Mutating a nanobody against a NIPSNAP family protein

The target was a NIPSNAP family containing protein from Verrucomicrobiales. Every structure here was predicted, and every judgment of binding was inferred from those structures, with nothing measured.

Target sequence: MKRFIITFTTFISISFTAYAKEYYELRTYKLNSPEKAVAFDKMMAAAVPLLATTELKSIGVFKARGDKSGDKNWRYVLKSCSSLDALAESSSALANEGFLEQARDYLSYAKSDPSFSRISISTFVAFDGFPELISPGKDEGGKRYFELRTYESHNELKAYLKVKMFNDGELDIFADVGLKGVFFGRALSGENLPNLTYMLVYDDEDQKKSAWNSFIKSPAWEAMKSEEMYKDTVSKIISTFLVPTVYSQIR

Starting nanobody: QVQLVESGGALVQPGGSLRLSCAASGFIFSIIRMRWYRQAPGKEREWVAGIYLRIGVTSYEDSVKGRFTISRDDARNTVYLQMNSLKPEDTAVYYCAAKARERYRYYVPKDYWGQGTQVTVSS

Numbering is sequential along each chain and follows no antibody scheme. The starting design centered on an acidic, helical stretch of the target. Binder R33, Y52 and K99, one from each CDR loop, converged on target D176, while binder I32 and R54 met target D172. Farther out, binder F29 lay against target Y19, and binder Y107 against target I134. This design was the first template, the running best on which each round's mutations were made.

1. Y52→N replaced a CDR2 tyrosine that hydrogen-bonded to target D176 and rested on target A220. With this mutation, the binder was predicted to bind far less tightly. No reliable pose emerged, but asparagine was probably too short to supply both the ring's packing and the hydroxyl's hydrogen bond.

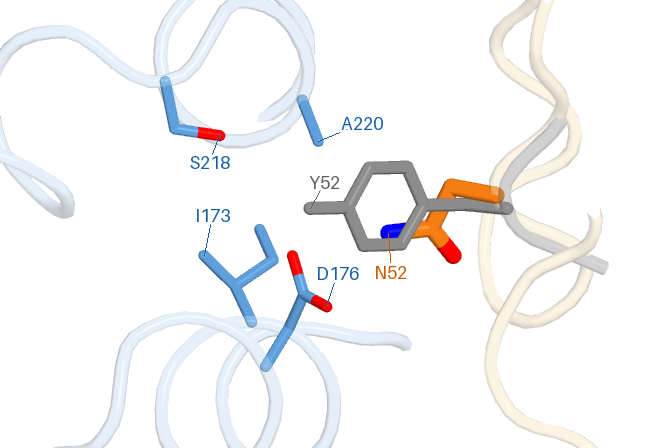
Y52→N is overlaid on the template's pose, with the old side chain gray, the new one orange, and target I173, D176 and A220 blue. Here and below, any dashes link polar atoms that lie close in one sampled model; the text counts only contacts that most of the models share.

2. R33→T replaced a CDR1 arginine that formed a salt bridge with target D176. The variant bound better in the prediction and became the template. Threonine only grazed D176, but the pose shifted, and binder R35 took over the salt bridge from R33 and K99. Binder I31 also reached target F11, and binder Y52 reached target I173. The smaller residue may have allowed a better overall seating.

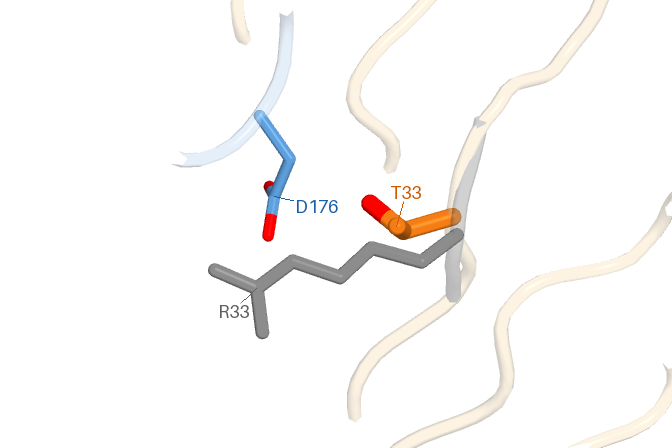
R33→T is shown beside target D176.

3. T33→P/Y104→H changed that threonine and a CDR3 tyrosine lying against target Y19 and P131. Given these mutations, binding was expected to diminish. Proline pressed against target D176, while histidine kept only Y19. Proline may have strained CDR1, though neither mutation was tried alone.

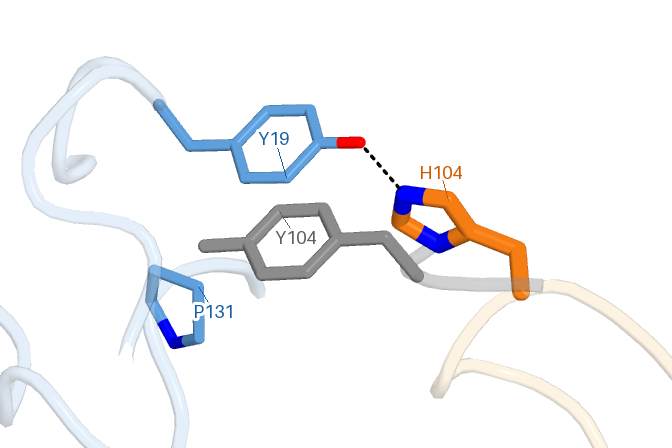
Y104→H is shown with target Y19 and P131.

4. R35→S/I55→R replaced the arginine paired with target D176 and a CDR2 isoleucine touching target G169, I173 and M224. Introducing them brought a large decline in predicted binding. Serine made no lasting contact, while the new arginine kept M224 and formed a salt bridge with target E227. That bridge may have been poor compensation for the one lost at D176.

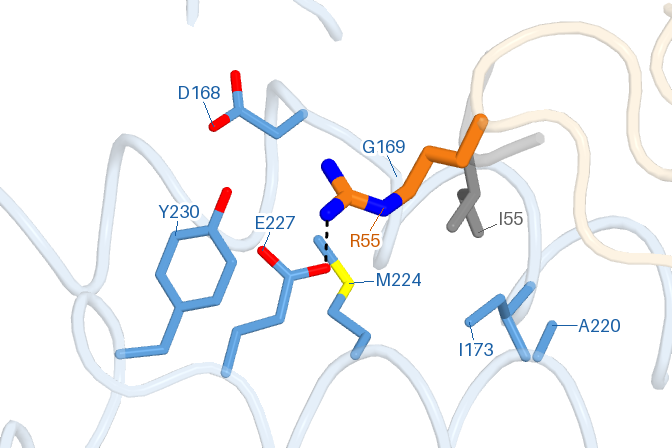
I55→R is shown among target I173, M224 and E227.

5. I28→L/K99→I changed a CDR1 residue with no stable contact and a CDR3 lysine resting on target D176. With both, the binder was modelled as binding much less tightly. Leucine brushed target T9, T10 and F11, and the new isoleucine scarcely reached D176. Removing a positive charge beside aspartate was a plausible cause, but was not isolated.

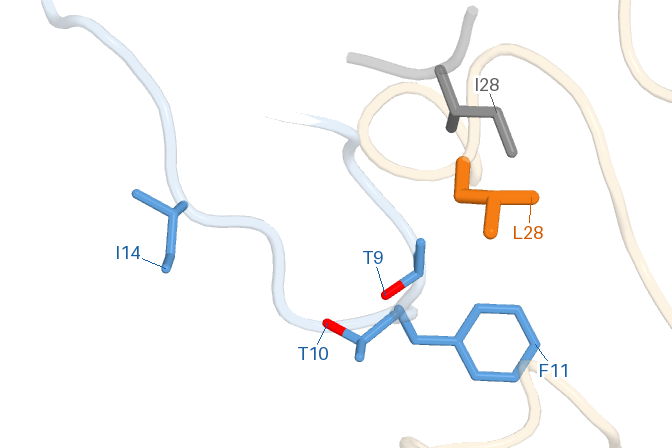
I28→L is shown near target T9, T10 and F11.

6. R54→Y replaced a CDR2 arginine that lay against target D168 and formed a salt bridge with target D172. The variant was predicted to bind far worse. It had no dependable pose, but a neutral, rigid ring presumably suited this acidic patch less than a flexible, positive side chain.

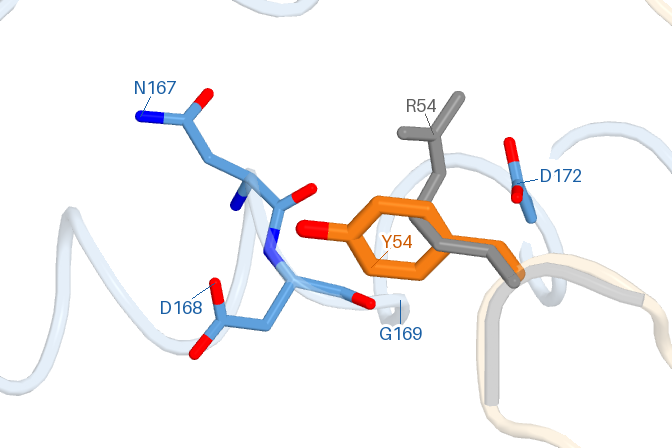
R54→Y is overlaid on the template's pose near target D168 and D172.

7. I55→T/Y104→G shortened the isoleucine on target G169, I173 and M224 and removed the ring on target Y19 and P131. Given this pair, expected binding was essentially unaltered, and the template stayed. Threonine skimmed target D168 and G169, and glycine held no contact. In the shifted pose, binder R101 hydrogen-bonded to the backbone of target L171, perhaps offsetting the lost packing.

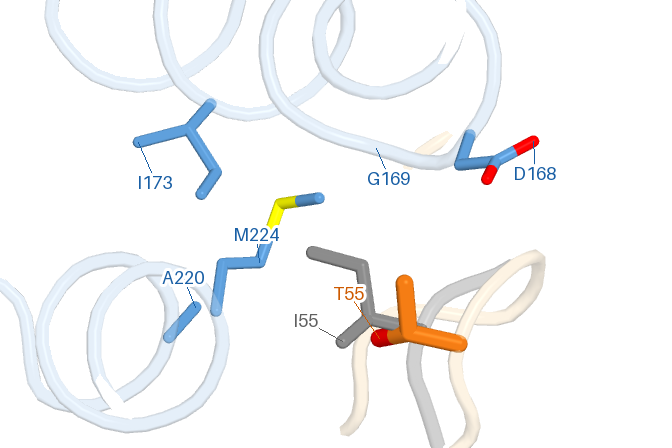
I55→T is shown with target D168, G169, I173 and M224.

8. K99→A/Y107→W changed the lysine on target D176 and a CDR3 tyrosine against target F130 and I134. Introducing them gave a decline in computed binding. Alanine lost D176, and tryptophan, despite its size, kept only I134. Either the missing charge or the added bulk could have been responsible.

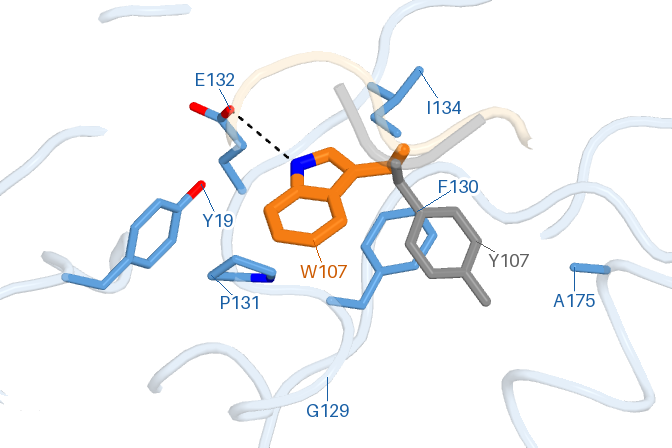
Y107→W is shown with target F130 and I134.

9. R54→K/K99→A altered the arginine bridging to target D172 and the lysine on target D176. With these mutations, the binder was predicted to hold far less tightly. The pose moved, and several binder residues left target F11. The new lysine hydrogen-bonded to the backbone of target N167 but missed D172, while alanine again lost D176. Positive charge alone may not have sufficed at position 54, although the second mutation clouded that inference.

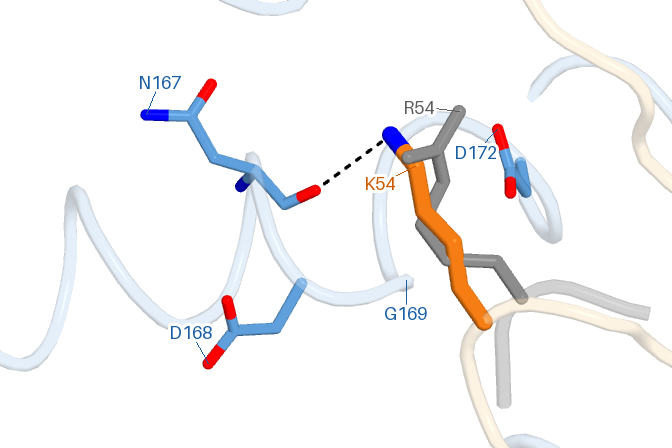
R54→K is shown beside target N167, D168 and D172.

10. Y104→L replaced only the tyrosine on target Y19 and P131. The variant bound about as well in the model and was not kept. Leucine found no regular partner, and the pose shifted, shedding contacts with target F11. As in round 7, the ring seemed dispensable.

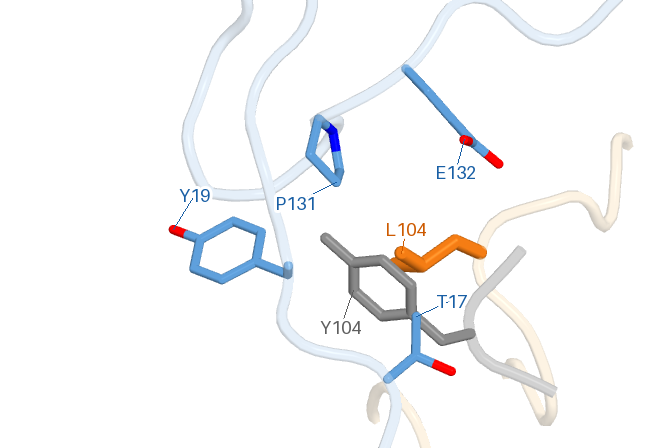
Y104→L is shown near target Y19, P131 and E132.

11. I28→T/F29→S changed two CDR1 neighbors, the first without a stable contact and the second lying on target F16. Given both, binding was expected to improve, and this became the template. Each new residue just brushed target S13, which hardly explained the gain. The benefit may have been indirect, since binder R101 acquired a hydrogen bond to the backbone of target L171.

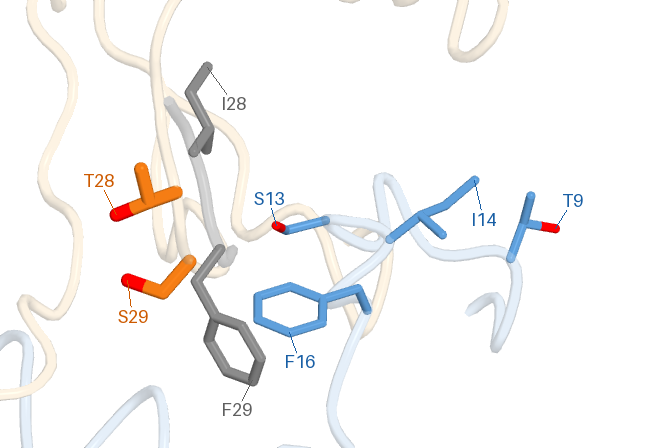
I28→T/F29→S is shown with target S13, I14 and F16.

12. Y107→N replaced a tyrosine that now rested on target P136 and K180. Introducing it brought an improvement in predicted binding, and it joined the template. Asparagine nestled among target F130, I134, K180 and G181, hydrogen-bonding to the G181 backbone. Binder Y106 also gained target F130, and binder Y52 gained target D172. A compact amide probably fitted these loops better than a large ring.

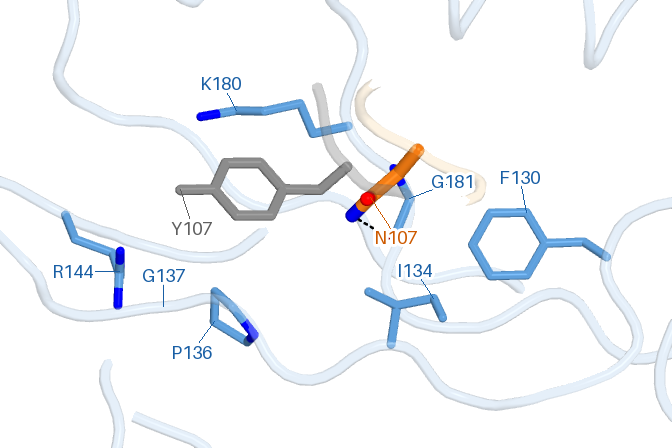
Y107→N is shown among target F130, I134, K180 and G181.

13. Y106→T replaced a CDR3 tyrosine spanning target Y19, F130 and P131. The variant was computed to bind worse. In a shifted pose, threonine only grazed target I134, and binder N107 lost F130. The broad ring had likely steadied CDR3 on this largely nonpolar patch.

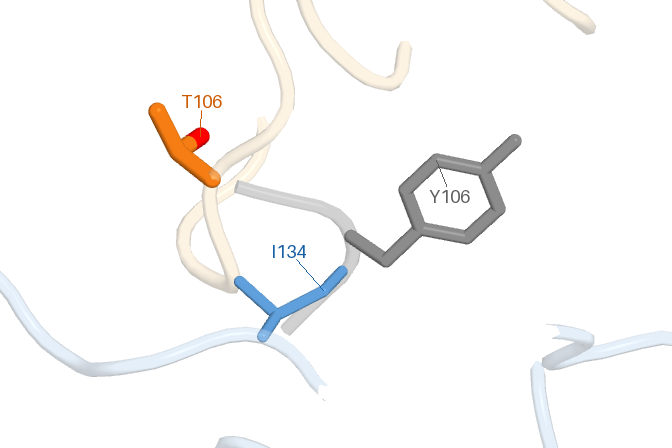
Y106→T is shown near target I134, with the old binder overlaid on the new pose.

14. V57→L enlarged a CDR2 valine seated on target A220 and A223. With this mutation, the binder was predicted to bind far less tightly. Leucine traded A223 for target P219, and binder I55 gained target G169. Crowding against the helix was possible, but the contacts did not explain so large a drop.

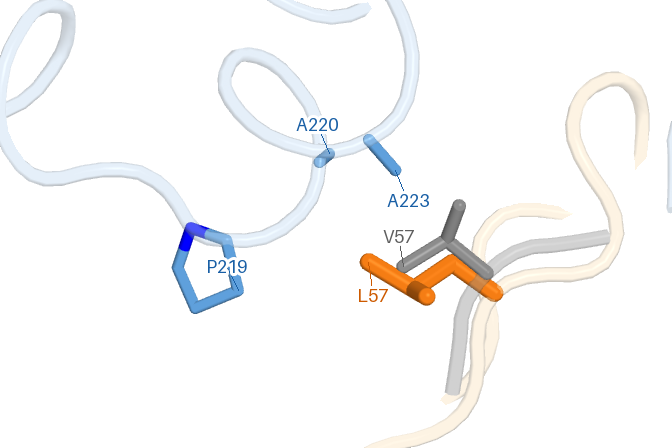
V57→L is shown with target P219, A220 and A223.

The best design came from round 12 and carried I28→T/F29→S/R33→T/Y107→N. Its interface was modelled with confidence, and its predicted binding was far better than that of the start.

Final nanobody: QVQLVESGGALVQPGGSLRLSCAASGFTSSIITMRWYRQAPGKEREWVAGIYLRIGVTSYEDSVKGRFTISRDDARNTVYLQMNSLKPEDTAVYYCAAKARERYRYNVPKDYWGQGTQVTVSS

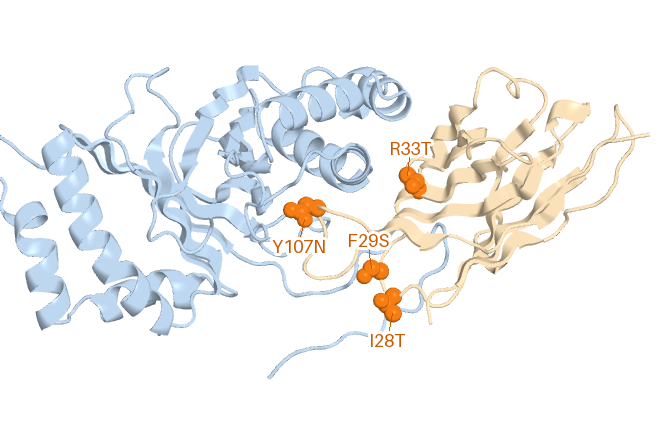
The final complex is shown with the target pale blue, the binder pale orange and the mutated side chains as orange spheres.

The predictions favored a binder that met target D168, D172 and D176 with arginines at 35, 54 and 101, a hydrogen-bonding tyrosine at 52, and probably lysine at 99. Around that core, they preferred threonine at 33, a compact valine at 57, an aromatic ring at 106 and a small amide at 107. Small polar residues at 28 and 29 helped as a pair, while 104 tolerated losing its ring. They argued against shrinking binder Y52 or Y106, replacing R54, enlarging V57, or assuming that every arginine near the acidic patch helps.